# Side-chain substitutions in a minibinder against an HD domain-containing protein

The binder covered a patch of an HD domain-containing protein where helices presented methionine, leucine and alanine side chains, bordered by loops offering backbone groups and charged residues.

Target sequence: MPTLEMAIALAASAHAGQKDKAGAPYILHPLRVMFQVESLTEKVVAILHDVVEDTPIDLPMLEKLGYPKEVTDALALLTKRRGEPYEAFIERVKTNTVATRVKLADLNDNLDVRRFKDPSLVNVDRIKRYIRAKAVLTEAMNKIQ

Starting minibinder, 63 residues: SKEEKIKEIKDLFKEIFSRFIKFAKNNDDDDDDDDDKYFYSVSEEELKYYFSFFERKYLKSLQ

Predicted starting complex, target first:
């Protein structure tokens, strides 16, 4: 498997030039998500979790780069399919412990509104959806233990 | 073989680079893309720099 620093460098290169809604370099989001998770596998999945969805890199390319099935399976679950209802996407995620932990960290970062200067950038319906998803995934983690 | 693996890595990075060049060009005029993100152009020279580094590292690991 590539090292954590190689995964971070890949994500930074793949997201180069992308910005979030607040105008910050997009790479800061997967970095913040990575710092919320504990294991090396979880950190690699966290730093790469938007690479397939938001960049031209796909799962076969990551496999050829040496990422193991444990990583690519979690990344596949974390990539929402076109036209998939959000709730169905969360139901897929909750079937995998690594994907669930990364998605919970992702939701925590997406719910952190402190980075927005303008309150009008806050979408209430999106916040409600994230809170519901966080509840579903938290319940799933409690049952695994 | 080692020669087949070297060719596979070189072909992989050639495909990666090609996809990123197309991606950077098309984002300048797409107005119905993901509403959660804003794209900033990255130069072809910057892309060459980033992905040449990774190619060299992977090829070196085969030596």
């Amino acid at each position: 498997m590539p090292t954590l620093e190689m995964a971070i460098a890949l994500a930074a290169s793949a997201h180069a030039g992308q910005k979030d809604k607040a105008g910050a370099p997009y790479i800061l989001h997967p970095l913040r998500v990575m710092f919320q998770v504990e294991s090396l596998t979880e950190k690699v999945v966290a730093i790469l979790h938007d690479v397939v969805e938001d960049t031209p890199i796909d799962l076969p390319m990551l496999e050829k780069l040496g990422y193991p099935k444990e990583v690519t399976d979690a990344l596949a679950l974390l990539t929402k399919r076109r036209g998939e209802p959000y709730e169905a996407f969360i139901e897929r995620v909750k079937t995998n412990t690594v994907a669930t932990r990364v998605k919970l960290a992702d939701l925590n970062d997406n719910l952190d509104v402190r980075r927005f200067k303008d309150p009008s950038l806050v979408n209430v319906d999106r916040i409600k959806r994230y809170i519901r998803a966080k509840a579903v995934l938290t319940e799933a983690m409690n049952k695994i233990q | 073989s080692k020669e087949e693996k070297i060719k596979e890595i070189k072909d992989l990075f050639k495909e990666i680079f090609s996809r990123f060049i197309k991606f950077a060009k098309n984002n300048d005029d797409d107005d119905d893309d993901d509403d959660d993100k804003y794209f900033y152009s990255v130069s072809e020279e910057e892309l060459k720099y980033y992905f040449s580094f990774f190619e060299r590292k992977y090829l070196k690991s085969l030596q």

All structures and binding outcomes here were computed predictions, with no measured affinities behind them.

The binder's first helix lay against target Pro56, Met61 and Leu65, its second helix against target Met6 to Ser13, and a short strand alongside target Gly17 to Lys21. Each mutant was compared with the reference, the best design up to that point. All substitutions were in the binder.

## Arg19→Ile, Phe23→His and Tyr38→Asp

In the first helix, Arg19 formed a salt bridge with target Asp58 and, like Phe23, touched target Pro56. Tyr38 paired its backbone with target Lys19. Predicted binding was reduced. No reliable bound structure emerged, so the loss could not be traced to any one substitution.

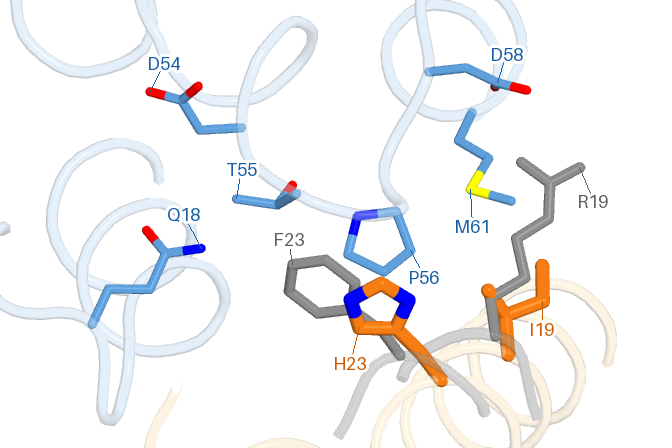
Arg19→Ile and Phe23→His near target Pro56, Asp58 and Met61, with old side chains gray, new ones orange and target residues blue. Dashes in these pictures mark polar contacts in a single prediction; the text follows the consensus of the predictions, so the two can differ.

## Phe20→Glu

Phe20, in the first helix, nestled against target Ala14, Thr55, Pro56 and Ile57. Glutamate reduced predicted binding, and the mutant could not be placed with confidence. A charge probably suited this largely nonpolar site poorly.

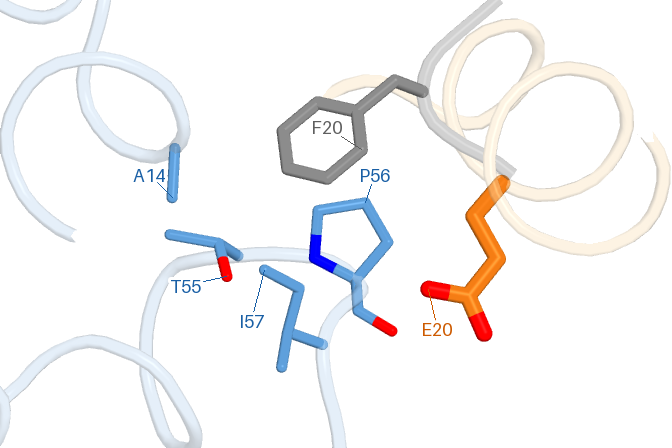
Phe20→Glu laid onto the reference pose, near target Ala14, Pro56 and Ile57.

## Asp35→Pro, Val42→Ile and Phe54→Thr

In the binder's loops, Asp35 formed a salt bridge with target Arg126, and Val42 touched target Ala16. Phe54, in the second helix, rested on target Ala9 and Leu10. Predicted binding was greatly improved, and this mutant became the reference.

Thr54 kept that packing and added hydrogen bonds to target Ser13 and the backbone of target Ala9. Ile42 still touched target Ala16, while Pro35 gave up the salt bridge. Binder Ile16 and Tyr50 also gained contacts. Threonine's pairing of methyl and hydroxyl groups plausibly suited this partly polar spot, but no substitution was tested alone.

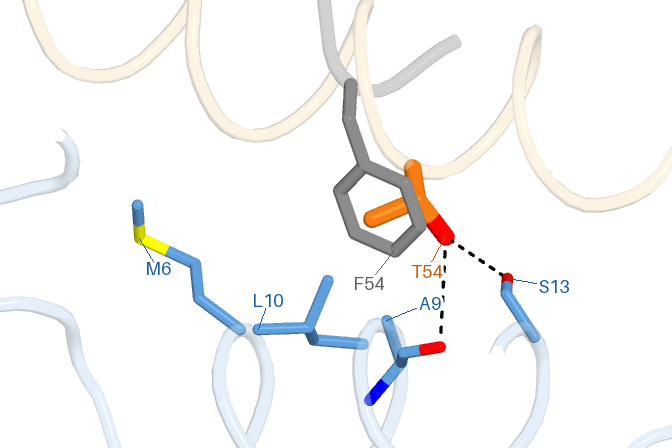
Phe54→Thr beside target Ala9, Leu10 and Ser13.

## Tyr50→Pro

Tyr50, in the second helix, lay against target Ser13 and Ala16. With proline, predicted binding was reduced. Pro50 retained the contacts with target Ser13 but not Ala16, and proline may also have strained the helix.

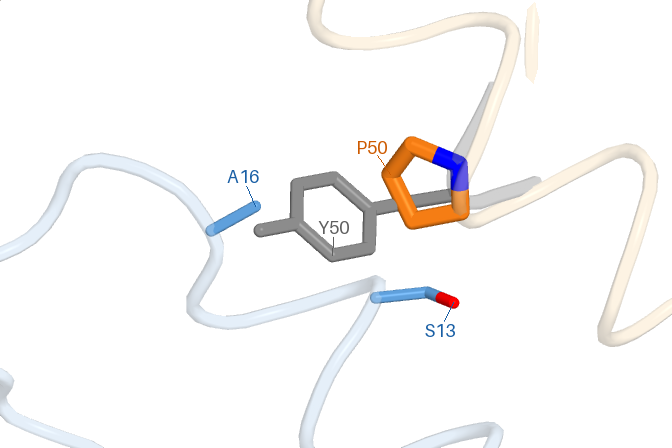
Tyr50→Pro beside target Ser13 and Ala16.

## Ser41→Asp

Loop residue Ser41 only grazed target Gly17. Aspartate left predicted binding essentially unchanged. Its contact was equally faint, suggesting that the new charge found no partner, and it was not kept.

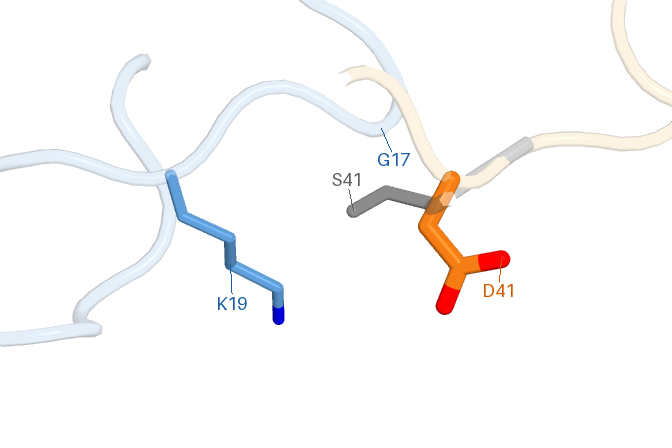
Ser41→Asp near target Gly17 and Lys19.

## Leu12→Ile, Glu15→Trp and Lys57→His

In the first helix, Leu12 touched target Met61, Lys64 and Leu65, and Glu15 shared the methionine. Lys57, in the second helix, met target Glu5 and Met6. Together the substitutions greatly reduced predicted binding.

Ile12 lost target Met61, Trp15 still touched it, and His57 hardly reached the target. Looser packing by both helices was a possible cause, though the individual effects were not separated.

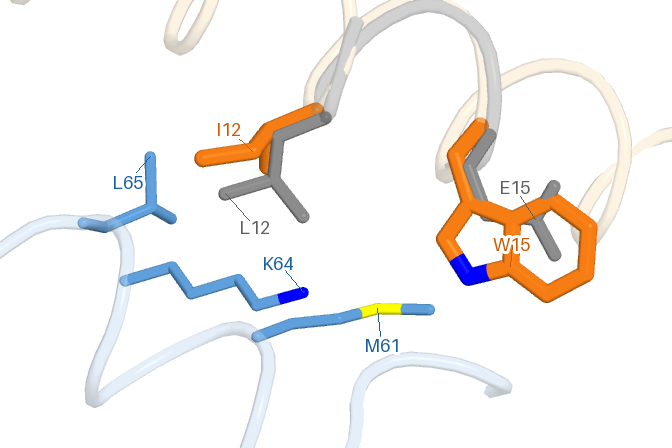
Leu12→Ile and Glu15→Trp near target Met61, Lys64 and Leu65.

## Lys5→Arg

Lys5, early in the first helix, hydrogen-bonded to the backbone of target Lys64. Predicted binding was improved, and Arg5 was carried into the reference. Arginine made the same bond, while binder Lys57 slipped off target Met6. The guanidinium group may have offered better bonding geometry, but the contacts alone did not explain the gain.

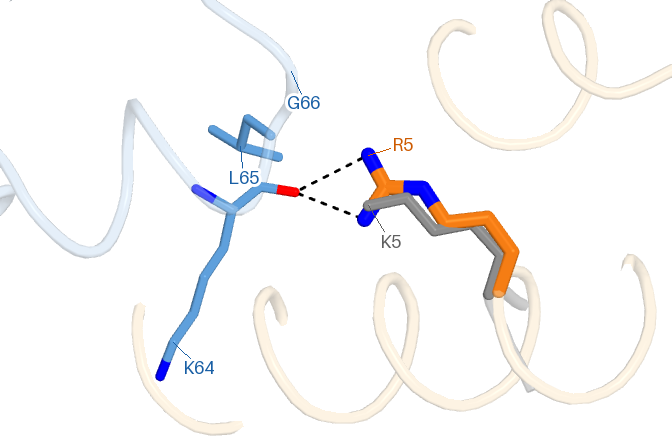
Lys5→Arg near target Lys64, Leu65 and Gly66.

## Phe13→Trp

From the first helix, Phe13 leaned on target Leu65. The larger ring reduced predicted binding, even though Trp13 kept that contact and reached target Leu10 as well. Its bulk may have fitted poorly; an extra contact was no guarantee of improvement.

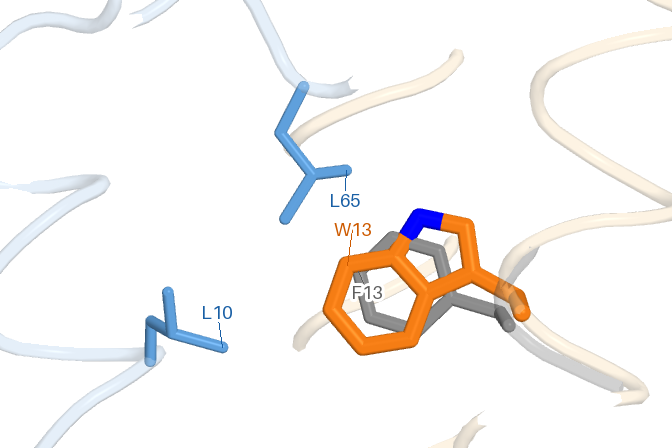
Phe13→Trp beside target Leu10 and Leu65.

## Asp31→Arg

Asp31 sat in a loop with no lasting target contact. After the charge reversal, predicted binding was about the same. Arg31 likewise found no partner, which probably explained the indifference, and the reference stayed.

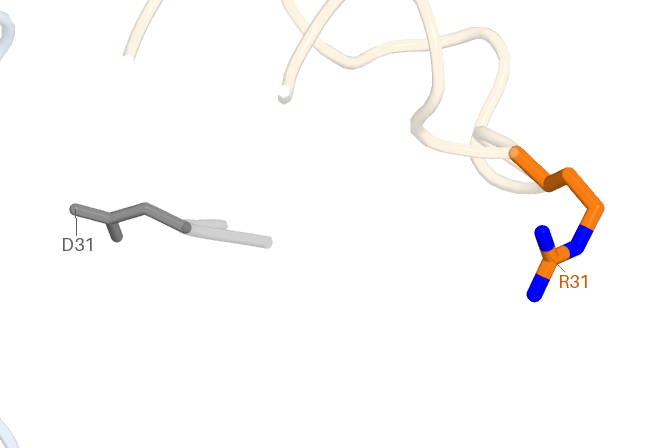
Asp31→Arg, with the old binder laid onto the new pose and no target residue close enough to draw.

## Phe51→Leu

Phe51, in the second helix, pressed against target Ser13. This mutant showed reduced predicted binding. Leu51 scarcely reached that serine, and binder Tyr38 lost contact with target Asp20. Leucine was probably too short to replace the ring.

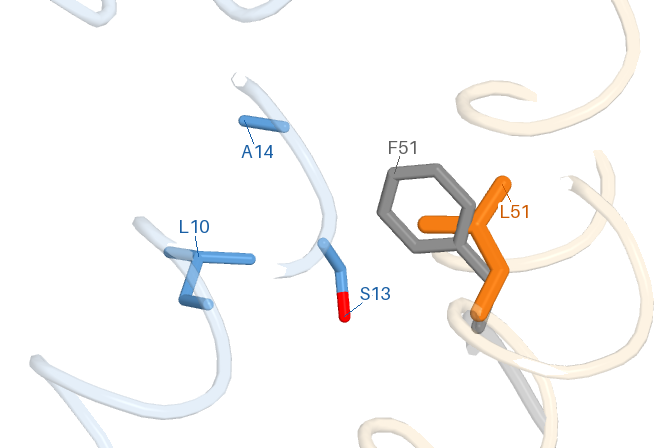
Phe51→Leu near target Leu10, Ser13 and Ala14.

## Phe20→Leu

The Phe20 ring spanned target Ala14, Thr55, Pro56 and Ile57. Predicted binding was sharply reduced with leucine, which held on to target Pro56 alone. Being hydrophobic was apparently not enough without the reach or shape to bridge the target's helix and loop.

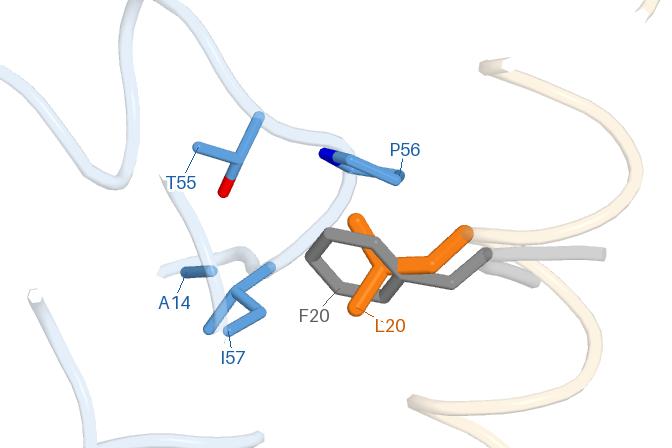
Phe20→Leu among target Ala14, Thr55, Pro56 and Ile57.

## Tyr58→Gly

Tyr58, in the second helix, sat among target Pro2, Met6, Leu10 and Leu65, hydrogen-bonding to target Tyr67 and the backbone of target Met6. Removing its side chain greatly reduced predicted binding. Gly58 merely brushed target Met6, which binder Ser61 no longer touched. Glycine probably left a cavity and may have loosened the helix.

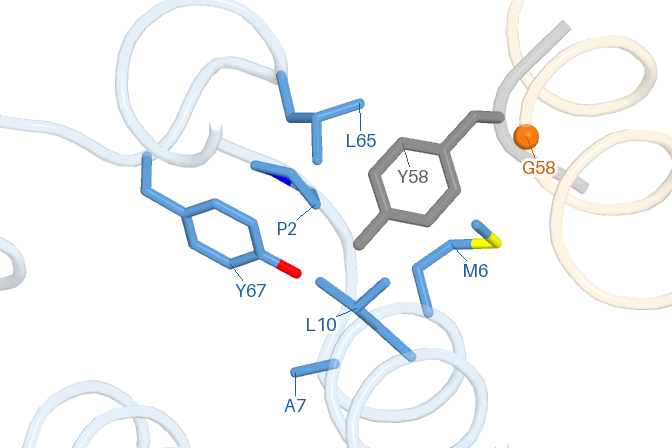
Tyr58→Gly among target Pro2, Met6, Leu10, Leu65 and Tyr67.

## Phe20→Gln, Tyr50→Pro and Lys57→Leu

Phe20 bridged target Ala14 and the Pro56 loop, Tyr50 covered target Ser13 and Ala16, and Lys57 skimmed target Met6 and Ala9. The combination reduced predicted binding.

Gln20 hydrogen-bonded to the backbone of target Ala14 but packed only against target Pro56. Pro50 lost target Ala16, and Leu57 stayed peripheral. Binder Phe39 and Ser41 also lost their backbone pairing with the target, so several losses may have contributed.

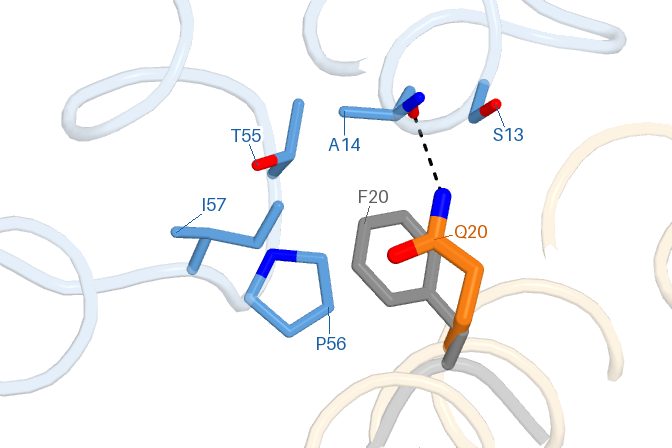
Phe20→Gln near target Ala14, Thr55 and Pro56.

## Ile9→Tyr, Glu15→Val and Ile42→Thr

Ile9, in the first helix, lightly touched target Lys64 and Leu65. Glu15 lay on target Met61, and Ile42 on target Ala16 and Gly17. A large reduction in predicted binding followed.

Tyr9 gained packing and a hydrogen bond with target Leu65, and Val15 kept target Met61. However, Thr42 made only faint contact, and binder Arg5 lost its hydrogen bond. These losses may have outweighed the gains, with no single substitution clearly responsible.

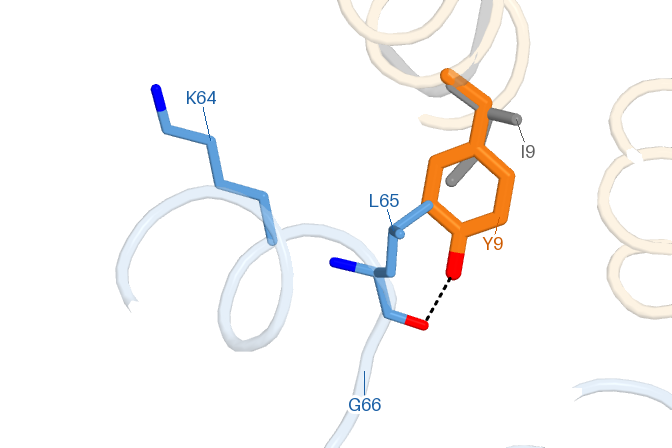
Ile9→Tyr near target Lys64, Leu65 and Gly66.

## Glu15→Tyr, Phe20→Ile and Pro35→Tyr

Glu15 contacted target Met61, Phe20 lay between target Ala14 and the Pro56 loop, and Pro35 grazed target Lys21. Predicted binding was reduced.

Tyr15 stayed on the methionine, Ile20 reached only target Pro56, and Tyr35 made no stable contact. Binder Arg19 lost its salt bridge and hydrogen bond. Isoleucine's sparse packing resembled leucine's, making it a plausible but unproven cause.

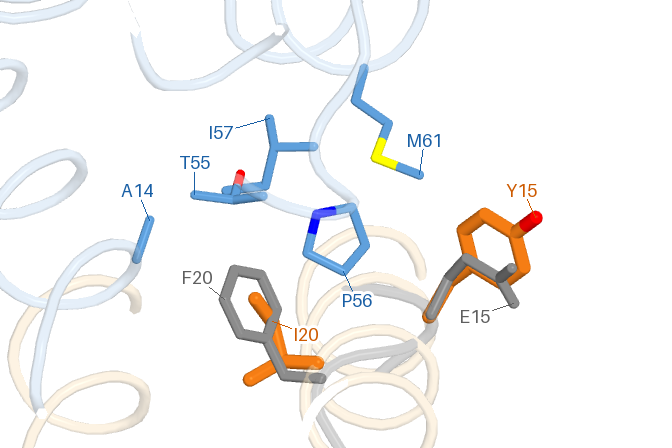
Phe20→Ile and Glu15→Tyr near target Ala14, Pro56 and Met61.

## Phe20→Met

Methionine replaced the ring that touched target Ala14, Thr55, Pro56 and Ile57. Predicted binding was roughly unchanged, and Phe20 was retained. Met20 still packed against target Ala14 and Pro56, suggesting that a long, flexible nonpolar chain could span a gap that leucine and isoleucine could not.

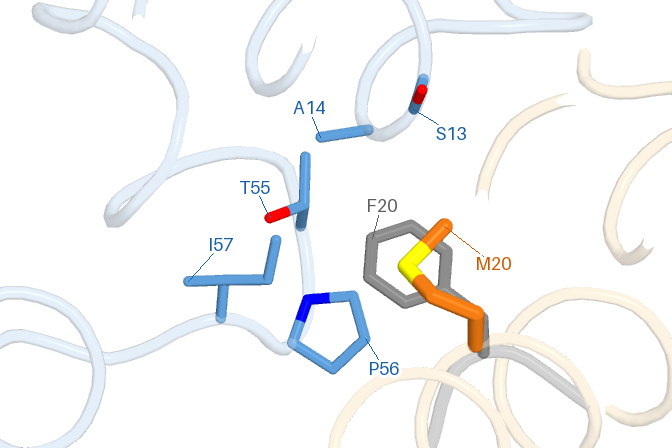
Phe20→Met near target Ala14, Pro56 and Ile57.

## Asp36→Gly

Loop residue Asp36 made glancing contact with target Lys21. Glycine made no appreciable difference to predicted binding and was not adopted. Gly36 remained just as marginal, so this side chain probably contributed little.

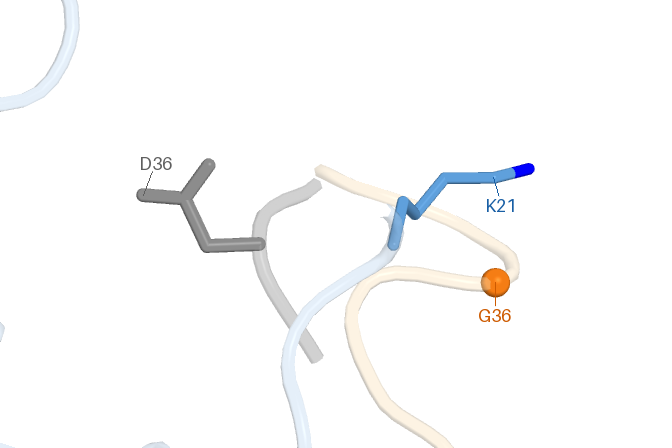
Asp36→Gly near target Lys21, with the old binder laid onto the new pose.

## Glu15→Leu

Glu15 rested against target Met61. Predicted binding held steady with leucine, and the reference stood. Leu15 touched the same methionine, implying that the contact relied on side-chain carbons more than on charge.

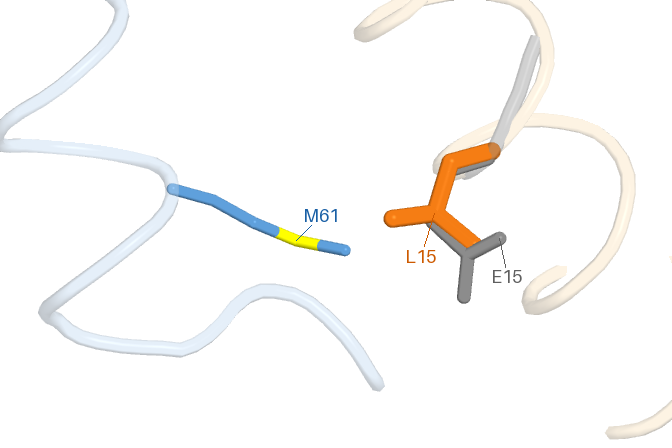
Glu15→Leu beside target Met61.

## Asp36→Phe, Phe53→Tyr and Tyr58→Glu

Asp36 brushed target Lys21, Phe53 in the second helix had no consistent target contact, and Tyr58 filled the site around target Met6, Leu10 and Leu65. Predicted binding was greatly reduced, and no dependable bound structure was obtained. Replacing Tyr58 with a charge was the likeliest cause, given the glycine result, but that substitution was not isolated.

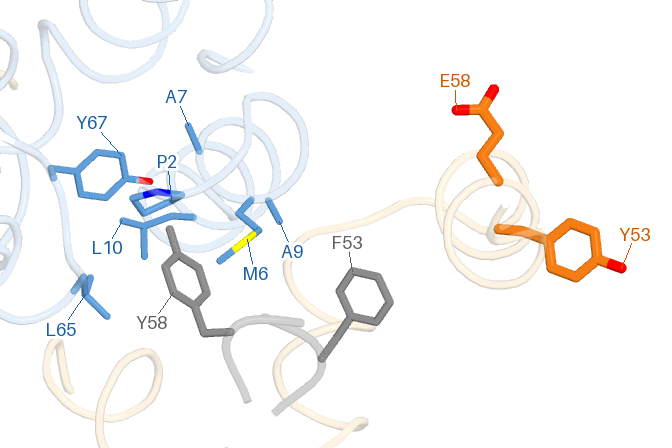
Tyr58→Glu and Phe53→Tyr laid onto the reference pose, with target Met6, Leu10, Leu65 and Tyr67.

## The resulting design

The best design overall carried Lys5→Arg, Asp35→Pro, Val42→Ile and Phe54→Thr. Its predicted binding was greatly improved over the start, and its interface was modelled with confidence.

Final sequence: SKEERIKEIKDLFKEIFSRFIKFAKNNDDDDDDDPDKYFYSISEEELKYYFSFTERKYLKSLQ

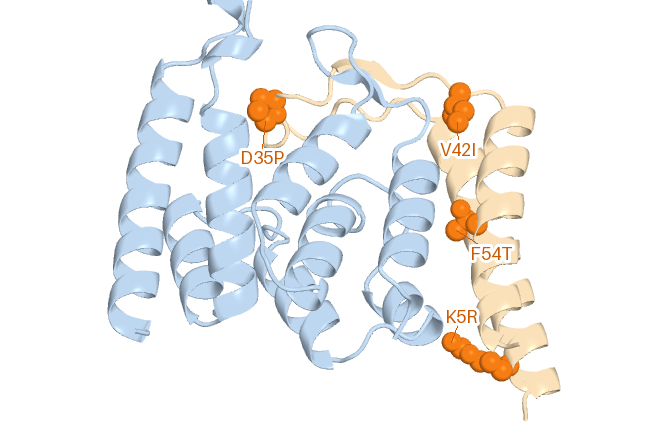
The final complex, with the target pale blue, the binder pale orange and the substituted side chains as orange spheres.

## What this target wanted from a binder

The predictions favored large anchors on both binder helices. Position 20 needed a nonpolar side chain reaching both target Ala14 and Pro56, as phenylalanine and methionine did. Tyrosine at 58 combined broad packing with hydrogen bonds. Phe13, Tyr50 and Phe51 each fared better than the replacement tried.

Around these anchors, the predictions preferred arginine to lysine at 5 and favored Pro35, Ile42 and Thr54 as a set. The best model also kept Leu12 on target Met61, the salt bridge from Arg19 to target Asp58, and backbone pairing with target Gly17 and Lys19. Binder positions 15, 31, 36 and 41 tolerated the single substitutions tested, without benefit.

The changes to avoid, by these predictions, were charged or branched aliphatic residues at 20, loss of the ring at 51 or 58, proline at 50 and tryptophan at 13.